Nanobody designs against ribosomal RNA large subunit methyltransferase J

The target is a Bacteriovoracales protein annotated as ribosomal RNA large subunit methyltransferase J, possibly a single domain of it. The site covers a set of strands, the neighboring loops and a short stretch of helix. All structures here are computer models, and the effects on binding are predicted from them rather than measured.

Target sequence: MERLDKLLVDRGLVDTRSKAQQLIEEGVVLVDGIVVSKASLRTDSEDIVVNKKNIYVGRGAHKIEGALEDFQVDPAGMIVADVGASTGGFTEFVLEKGASKVFAIDVGHDQLAPKLREDDRVVNMEGTNIRELDSMNGTCDLAVVDLSFISLKLVLENILALLKDSGEAIVLIKPQFEVGKKNLNKQGVCKDQKVIEDTILDLYRWSNTMNYFIKGFSFCHIKGKTGNQEYFFHYDRKLSTHGITEMDLLNILENGQ

Starting nanobody: DVQLVESGGGLVQAGGSLRLSCAASGFTLGDHNMYWGRQAPGKGREWVSFIDNTRDITAYASSVKGRFTISRDNAKNTLYLQMNNLKPEDTALYYCAKQGQPGNAGPGYSWGQGTQVTVSS

A model of the two together, with the target as the first chain:
Amino acid sequence: MERLDKLLVDRGLVDTRSKAQQLIEEGVVLVDGIVVSKASLRTDSEDIVVNKKNIYVGRGAHKIEGALEDFQVDPAGMIVADVGASTGGFTEFVLEKGASKVFAIDVGHDQLAPKLREDDRVVNMEGTNIRELDSMNGTCDLAVVDLSFISLKLVLENILALLKDSGEAIVLIKPQFEVGKKNLNKQGVCKDQKVIEDTILDLYRWSNTMNYFIKGFSFCHIKGKTGNQEYFFHYDRKLSTHGITEMDLLNILENGQ
Amino acid sequence: DVQLVESGGGLVQAGGSLRLSCAASGFTLGDHNMYWGRQAPGKGREWVSFIDNTRDITAYASSVKGRFTISRDNAKNTLYLQMNNLKPEDTALYYCAKQGQPGNAGPGYSWGQGTQVTVSS
């Protein structure tokens, strides 16, 4: 058994160990068909592939890929809102899977990758605060959400208003932006797992109080930039009452699924 | 080359109306996502509205929803912003913008020069 980054070099898949580490962190290395982002993973697998086709404009593509699989959501033919688009990782991935149109929404400027800014299927909505955007007459089938530096409680109403009555949202939960400053270390990381779990449970309960019903919950398969574990809620506007129960949520948190 | 020329601004009393025009040349306006933005004195540029490349989907900043209407006339290659029930806080330099292409190595928008709207109280 050997470190993955060393195996990539030893097998001639990558020129240097430093480049191997970079490619692994970018999510383009598969071990036994599964994306591995830990360069120090020890393996003796014969099935290691560097997949240049899966190099996306941002790490978000691999996060949303996992969530779409977990929640069995197919974006083919859909009109999608990418809320917190950044460089466009979510946008690019849903287009690859056949989305017909993507509204790439972000408060920032000049972040969206050039190829996405030039794609006729992408409406560039940089410089847009979701809290100040109208509902666009509820035109979207799906919202995919990756926001930083703001609590989801402040924006979820505006996000769900973009959806058709039958629409769904896949919303990344970043505990570090929900837990308050006192629960963060100097690097902005919350390391107290109980605080993280209580925060997720609070968001679940708050969502139900607001009649924002959750069909699914999963762990994000890729850690955030600072190593934070992230999670997804799957909201579904077709629901008239809670989809998953509080007990379902607690079981997933305990068992990692 | 791509050119966008705004017109139709001016001085108007609160509650009044104006219709802004954006004449496009160097590209077919109907094939592109088109935007209106504005910049008030001492403030950053703020988006106002867009119309997508199919005419079916429009969006507005919440501050102008119900008062402003974006539209276009593809035969005249012209984008419009109908502004009703104007308020003093609508005072700004108004710009139209085209998303994307061609030859764009920089930001994802091409902006016009702007037309001034001043709403007196």
């Amino acid at each position: 058994m050997e470190r993955l980054d060393k195996l990539l070099v030893d097998r001639g898949l990558v020129d240097t160990r430093s480049k191997a580490q970079q490619l692994i962190e970018e999510g383009v290395v598969l071990v036994d068909g599964i994306v591995v982002s830990k360069a120090s993973l020890r393996t003796d697998s014969e099935d290691i592939v560097v997949n240049k086709k899966n190099i996306y404009v941002g790490r978000g593509a691999h996060k949303i890929e996992g969530a779409l699989e977990d929640f069995q959501v197919d974006p083919a033919g859909m009109i999608v809102a990418d809320v917190g688009a950044s460089t466009g990782g979510f946008t690019e991935f849903v287009l690859e899977k056949g989305a017909s149109k993507v509204f790439a929404i972000d408060v920032g400027h000049d972040q969206l990758a050039p190829k996405l800014r030039e794609d006729d299927r992408v409406v560039n909505m940089e410089g847009t605060n979701i809290r100040e955007l109208d509902s666009m007459n509820g035109t979207c089938d799906l919202a995919v959400v990756d926001l930083s530096f703001i609590s989801l409680k402040l924006v979820l109403e505006n996000i769900l208003a973009l959806l058709k009555d039958s629409g769904e949202a896949i919303v990344l939960i970043k505990p570090q932006f929900e837990v308050g400053k006192k629960n963060l270390n100097k690097q902005g990381v919350c390391k107290d797992q109980k605080v993280i779990e209580d925060t997720i449970l609070d968001l679940y309960r708050w969502s139900n109080t607001m009649n924002y019903f959750i069909k699914g919950f999963s762990f994000c398969h890729i850690k955030g930039k600072t190593g934070n574990q992230e999670y997804f809620f799957h909201y579904d506007r077709k629901l008239s009452t809670h989809g998953i129960t509080e007990m379902d949520l607690l079981n997933i948190l305990e068992n990692g699924q | 080359d791509v050119q966008l020329v705004e017109s139709g601004g001016g001085l108007v009393q609160a509650g009044g109306s104006l219709r802004l025009s954006c004449a496009a040349s160097g590209f077919t306006l109907g094939d592109h996502n088109m935007y209106w933005g504005r910049q008030a004195p001492g403030k950053g540029r703020e988006w106002v509205s867009f119309i997508d490349n199919t005419r079916d989907i429009t969006a507005y900043a919440s501050s102008v929803k119900g008062r402003f209407t974006i539209s276009r006339d593809n035969a005249k290659n012209t984008l419009y912003l109908q502004m009703n029930n104007l308020k003093p806080e609508d005072t700004a330099l108004y710009y139209c913008a085209k998303q994307g292409q061609p030859g764009n190595a920089g930001p994802g928008y091409s902006w016009g020069q702007g037309t001034q709207v001043t709403v007196s109280s």

Residues are numbered sequentially along each chain, not by an antibody scheme. At the start, the binder's Asn33 and Tyr35 (CDR1) and Gln99 and Tyr109 (CDR3) hydrogen-bond to the target backbone around Val122 and Asn124. CDR2 covers target Lys101, Phe103 and Met136, while the framework meets the target loop around Asp134. Each design is made from the running best, initially this nanobody.

The first design combines Asn53Leu in CDR2 with Tyr109Arg in CDR3 and scores far below the start. Asn53 had hydrogen-bonded to target Lys101 and the Asp120 backbone, and Tyr109 to the target's Asn124 backbone. Leucine cannot make such side-chain bonds, but the variant has no reliable pose to show which swap does the harm.

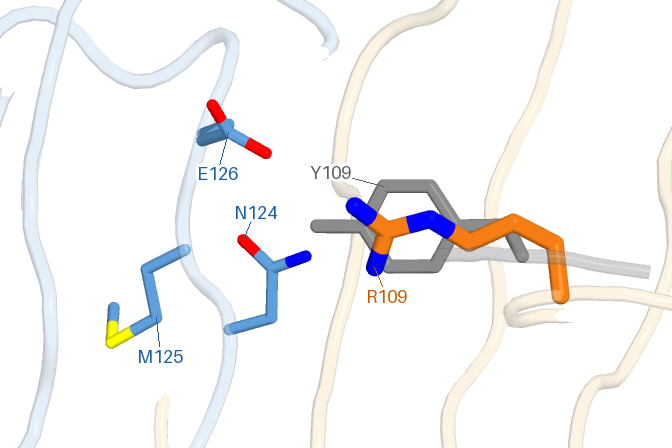
Tyr109Arg beside target Asn124, Met125 and Glu126, with the old side chain gray, the new one orange and target residues blue. Dashes in these pictures mark polar contacts in a single prediction; the description keeps to bonds found in a majority of the models.

Tyr109Phe alone gives a predicted gain and becomes the running best. The ring still rests on target Asn124, although the hydrogen bond goes with the hydroxyl. This suggests that the ring's packing matters more here than the polar tip.

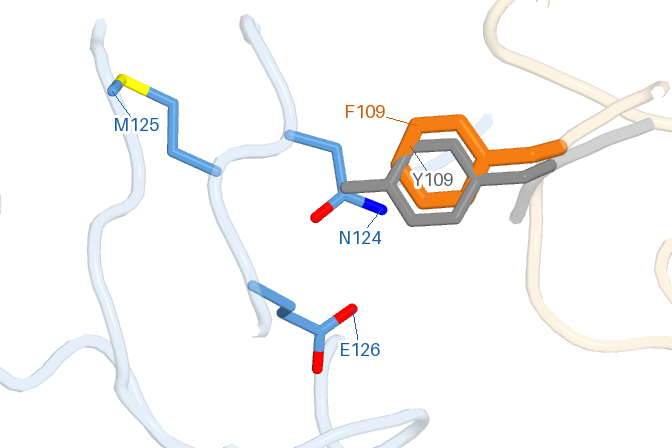
Tyr109Phe with target Asn124, Met125 and Glu126.

Ala59Arg in CDR2 with Gln99Ser in CDR3 brings a large predicted loss. Ala59 had sat against target Met136, and Gln99 had bonded to the target backbone at Arg117, Val122 and Asn124. The new binding mode is uncertain, but arginine may be too bulky and serine too short to keep those contacts.

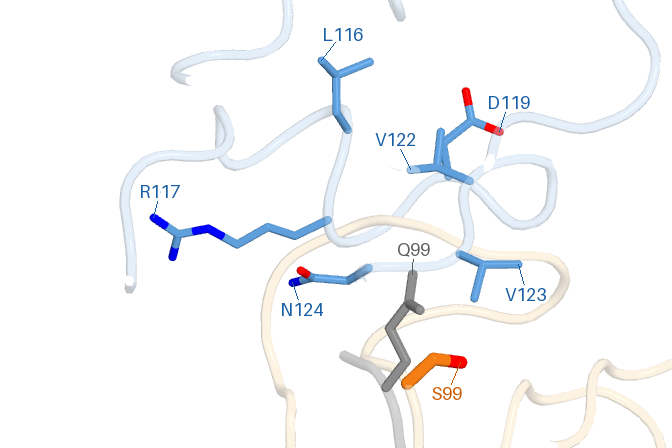
Gln99Ser laid onto the earlier pose, near target Arg117, Val122 and Asn124.

Together, Asn33Asp in CDR1 and Arg55Lys in CDR2 are computed to be strongly unfavorable, and the binder cannot be placed with confidence. Asn33 had bonded to the backbone of target Val122, while Arg55 lay on target Ile79. Aspartate lacks the amide's hydrogen-bond donor, a plausible cause that the pairing leaves unproven.

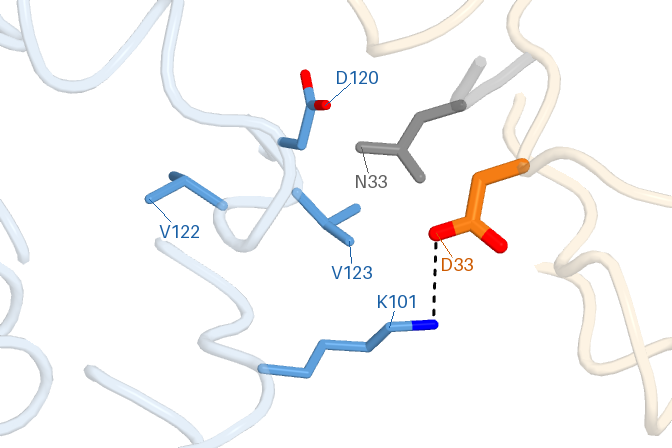
Asn33Asp among target Lys101, Asp120, Val122 and Val123.

A design with Tyr35Asn and Gln99Phe scores far below the running best. Both original side chains had bonded to the backbone of target Asn124. No dependable pose emerges; asparagine may fall short of the strand, and phenylalanine has no polar group to offer it.

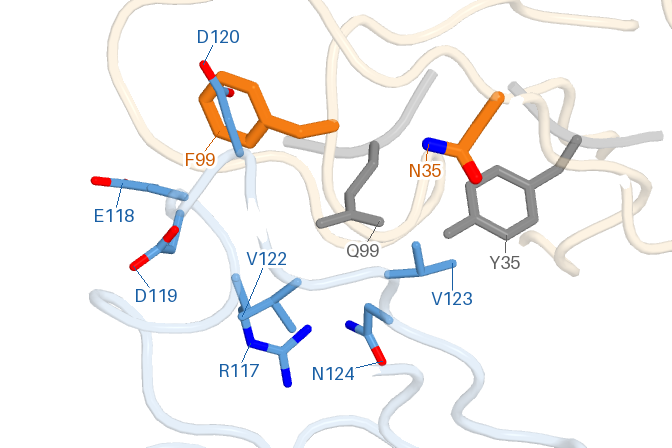
Gln99Phe and Tyr35Asn near target Arg117, Val122, Val123 and Asn124.

Pairing Asn33Arg with Tyr35Asn is predicted to destabilize the complex severely, leaving its geometry unresolved. The swaps replace both CDR1 side chains that bond to the target strand at Val122 and Asn124. Those bonds probably need a precise reach, though neither swap is tested alone.

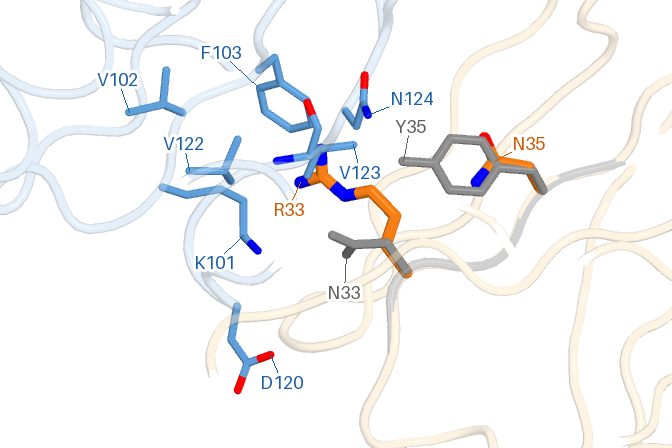
Asn33Arg and Tyr35Asn laid onto the earlier pose, beside target Val122, Val123 and Asn124.

Ile57Leu in CDR2 is a predicted loss. Leucine touches target Phe103 and Thr139 just as isoleucine does. Elsewhere, binder Tyr35 gains contact with target Asn124, but binder Asn53 loses its bond to target Asp120 and binder Tyr60 its packing on target Asp134. The different branching may shift how the whole binder sits.

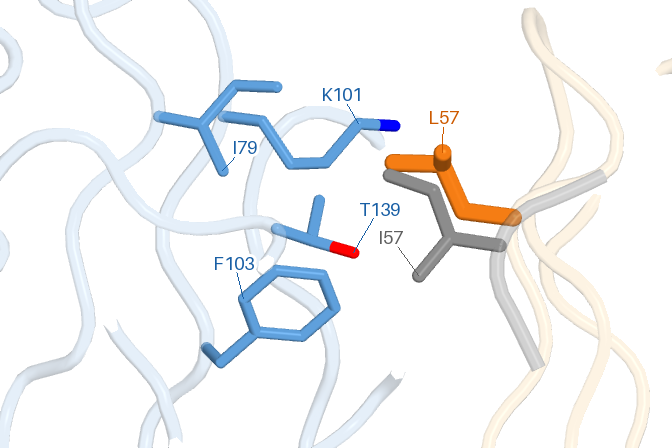
Ile57Leu with target Ile79, Lys101, Phe103 and Thr139.

With Gly100His and Asn104Arg, both in CDR3, the design scores below the running best. Glycine had grazed target Arg117, and histidine only brushes that residue and Glu118. Arginine barely reaches target Glu118, where asparagine had packed, and binder Arg55 comes off target Ile79. The added bulk seems to buy no closer fit.

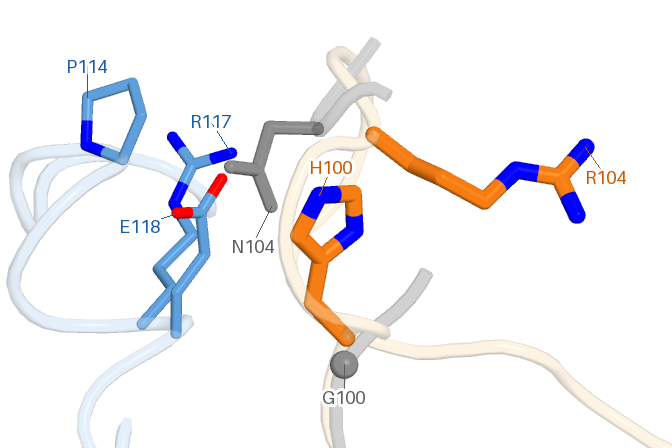
Asn104Arg and Gly100His near target Pro114, Arg117 and Glu118.

Asn33Asp returns alongside Ile57Gly, for a large predicted loss and no trustworthy pose. Glycine removes the side chain that lay on target Phe103 and Thr139, while aspartate puts a charge where Asn33 had bonded to the target's Val122 backbone. Either could be responsible.

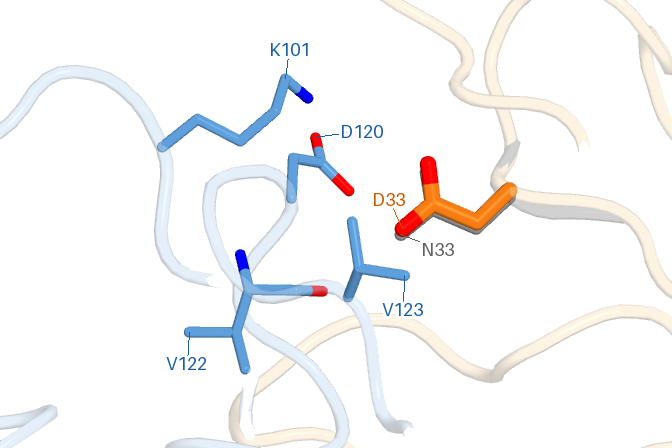
Asn33Asp laid onto the earlier pose, with target Lys101, Asp120, Val122 and Val123.

Gln101Ser in CDR3 is computed to be about neutral and is not kept. Glutamine had no consistent target contact, whereas serine bonds through its backbone to target Glu118. An extra hydrogen bond need not help, perhaps because it only replaces one to water.

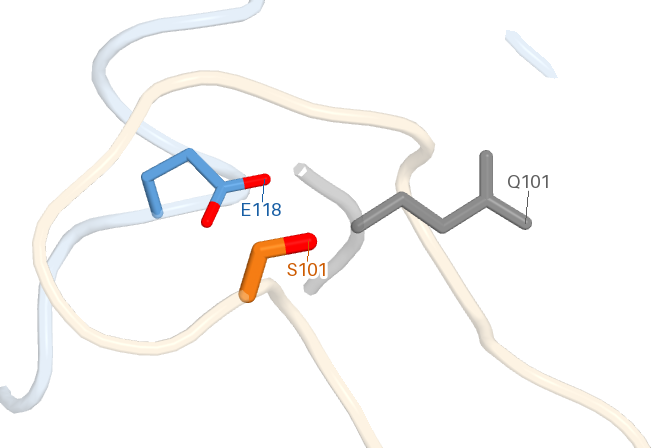
Gln101Ser beside target Glu118.

Arg55Phe in CDR2 and Pro107Asp in CDR3 are together predicted to stabilize the complex, and both join Phe109 in the running best. Phe55 keeps arginine's contact with target Ile79 and adds target Lys101, plausibly helped by removing a positive charge beside that lysine. Asp107, like proline, only skims the target. Binder Tyr35 and Ile57 gain packing on target Val123 and Ile79 respectively, while binder Asn53 loses its bond to target Asp120. The two swaps' contributions cannot be separated.

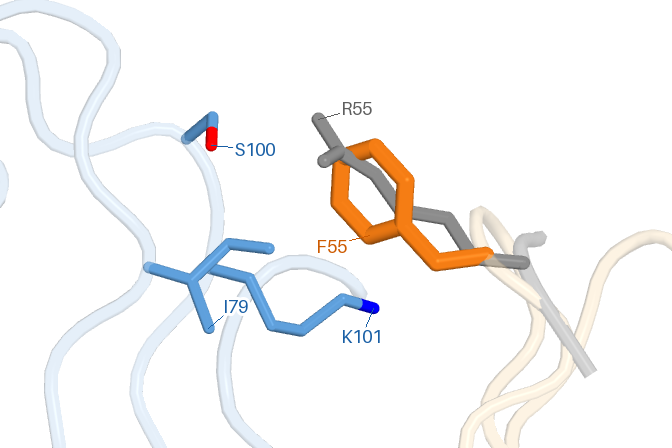
Arg55Phe with target Ile79, Ser100 and Lys101.

Phe109His scores below this new running best. Histidine still lies on target Asn124, and binder Gln99 gains contact with target Val123, but the backbone of binder Gly106 loses its bond to target Arg117. Taken with the tyrosine comparison, this suggests a preference for a nonpolar ring.

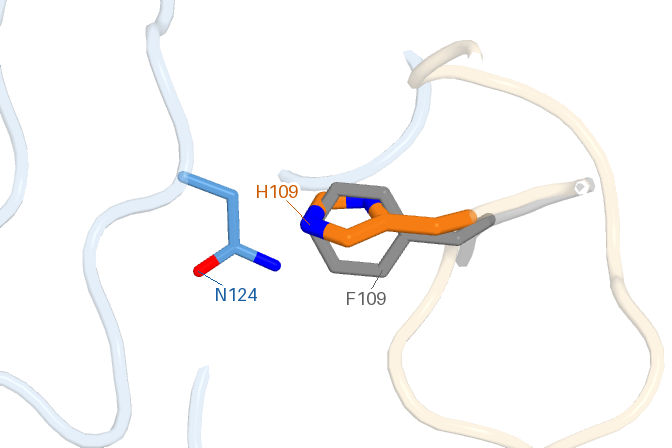
Phe109His against target Asn124.

On its own, Asp52Lys in CDR2 is computed to be highly unfavorable. Asp52 had formed a salt bridge with target Lys101. The variant finds no convincing pose, most likely because the swap turns that attraction into repulsion between two lysines.

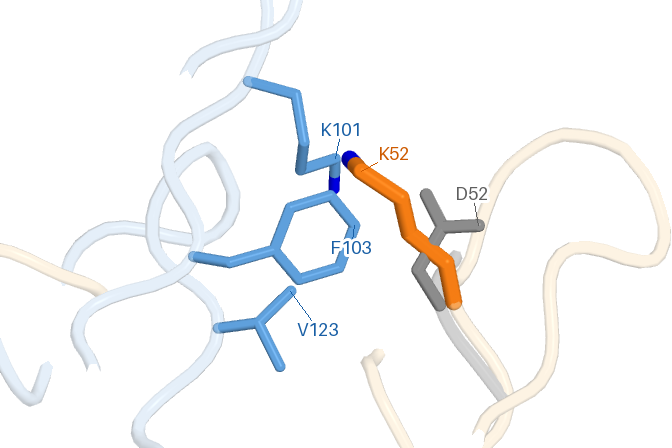
Asp52Lys laid onto the earlier pose, near target Lys101, Phe103 and Val123.

Asn53Asp in CDR2 plus Gly108Thr in CDR3 produces a large predicted loss, with the binder's placement in doubt. Asn53 had bonded to target Lys101, and Gly108 had lightly touched target Arg117. Aspartate might be expected to suit a lysine, so the old contacts do not explain the result; threonine may restrict a loop shape that glycine allows.

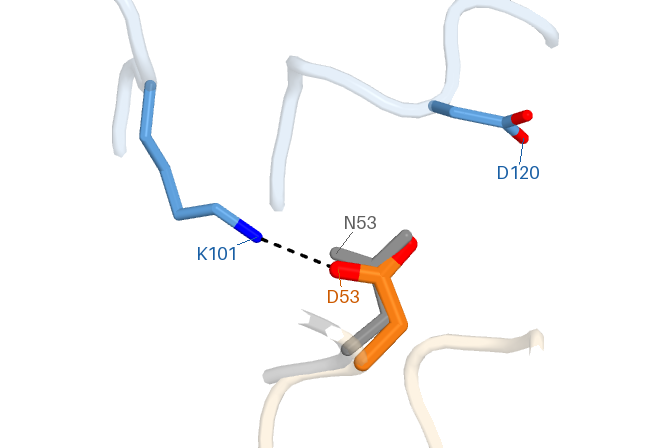
Asn53Asp beside target Lys101 and Asp120.

Gly30Ser in CDR1 with Phe50Leu in CDR2 scores above the running best, and both are carried forward. Position 30 has no stable target contact before or after. Leu50 keeps target Val123 and Met125 but gives up Phe103 and Met136, and binder Trp47 now reaches target Met125. Binder Tyr35 loses its contact with target Val123, and binder Gly106 its bond to target Arg117. The smaller leucine may let the framework settle closer, though serine could also contribute through loop shape.

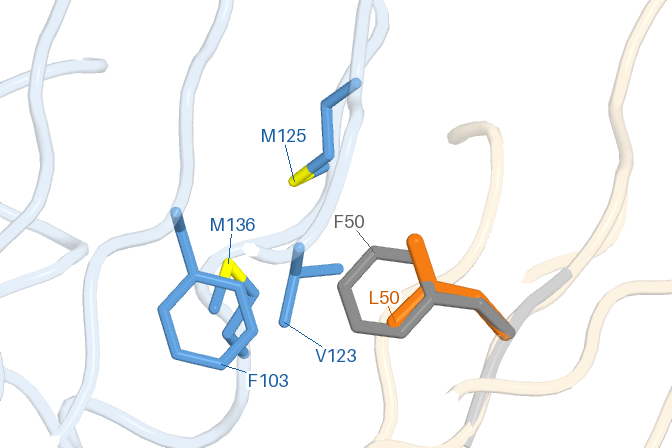
Phe50Leu among target Phe103, Val123, Met125 and Met136.

His32Tyr in CDR1 leaves the prediction essentially unchanged and is set aside. Histidine had only grazed target Asp120, and tyrosine makes no lasting contact, consistent with a position at the rim of the interface.

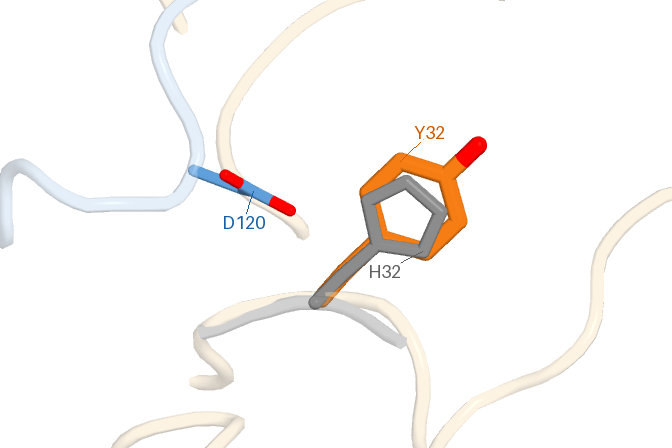
His32Tyr near target Asp120.

Ala59Asn in CDR2 and Asp107Asn in CDR3 are predicted to destabilize the complex greatly. Asn59 trades alanine's contact with target Met136 for target Met125 and a bond to Thr128, while Asn107 now bonds to target Arg117. Binder Asp52 and Thr54 also gain packing, but binder Trp47 loses its hold on target Met125 and Thr128. Asn59 may be displacing the tryptophan, at a cost the new contacts do not repay.

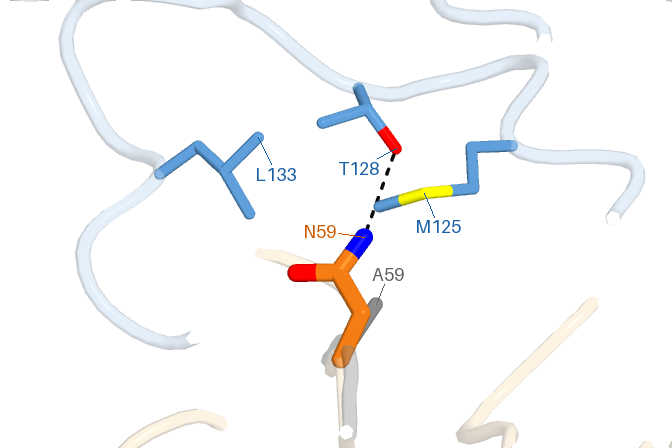
Ala59Asn with target Met125, Thr128 and Leu133, the old binder laid onto the new pose.

The best design overall carries Gly30Ser, Phe50Leu, Arg55Phe, Pro107Asp and Tyr109Phe. It scores far above the start, and its interface is predicted with confidence.

Final sequence: DVQLVESGGGLVQAGGSLRLSCAASGFTLSDHNMYWGRQAPGKGREWVSLIDNTFDITAYASSVKGRFTISRDNAKNTLYLQMNNLKPEDTALYYCAKQGQPGNAGDGFSWGQGTQVTVSS

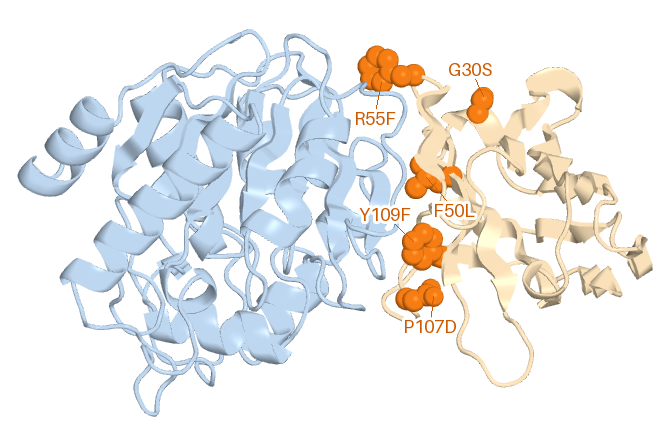
The final complex, with the target pale blue, the binder pale orange and side chains that differ from the start as orange spheres.

Against this target, the predictions favor a binder whose neutral polar side chains, Asn33, Tyr35 and Gln99, hydrogen-bond to the target backbone around Val122 and Asn124. Target Lys101 is best met by an acid at binder position 52, supported by Asn53 and Thr54. In the framework, Trp47 lies on target Met125, Thr128 and Leu133, while the binder's Tyr60, Ser62 and Lys65 hold the target loop at Glu132 and Asp134; no swap tests these four.

Around those anchors, the predictions favor nonpolar binder side chains of fitting shape: phenylalanine at 109, isoleucine at 57 and, on evidence from paired swaps, leucine at 50, phenylalanine at 55 and a small alanine at 59. They disfavor a positive charge at 52, a polar ring at 109, designs that replace the backbone-binding side chains, and new hydrogen bonds gained at the expense of existing packing.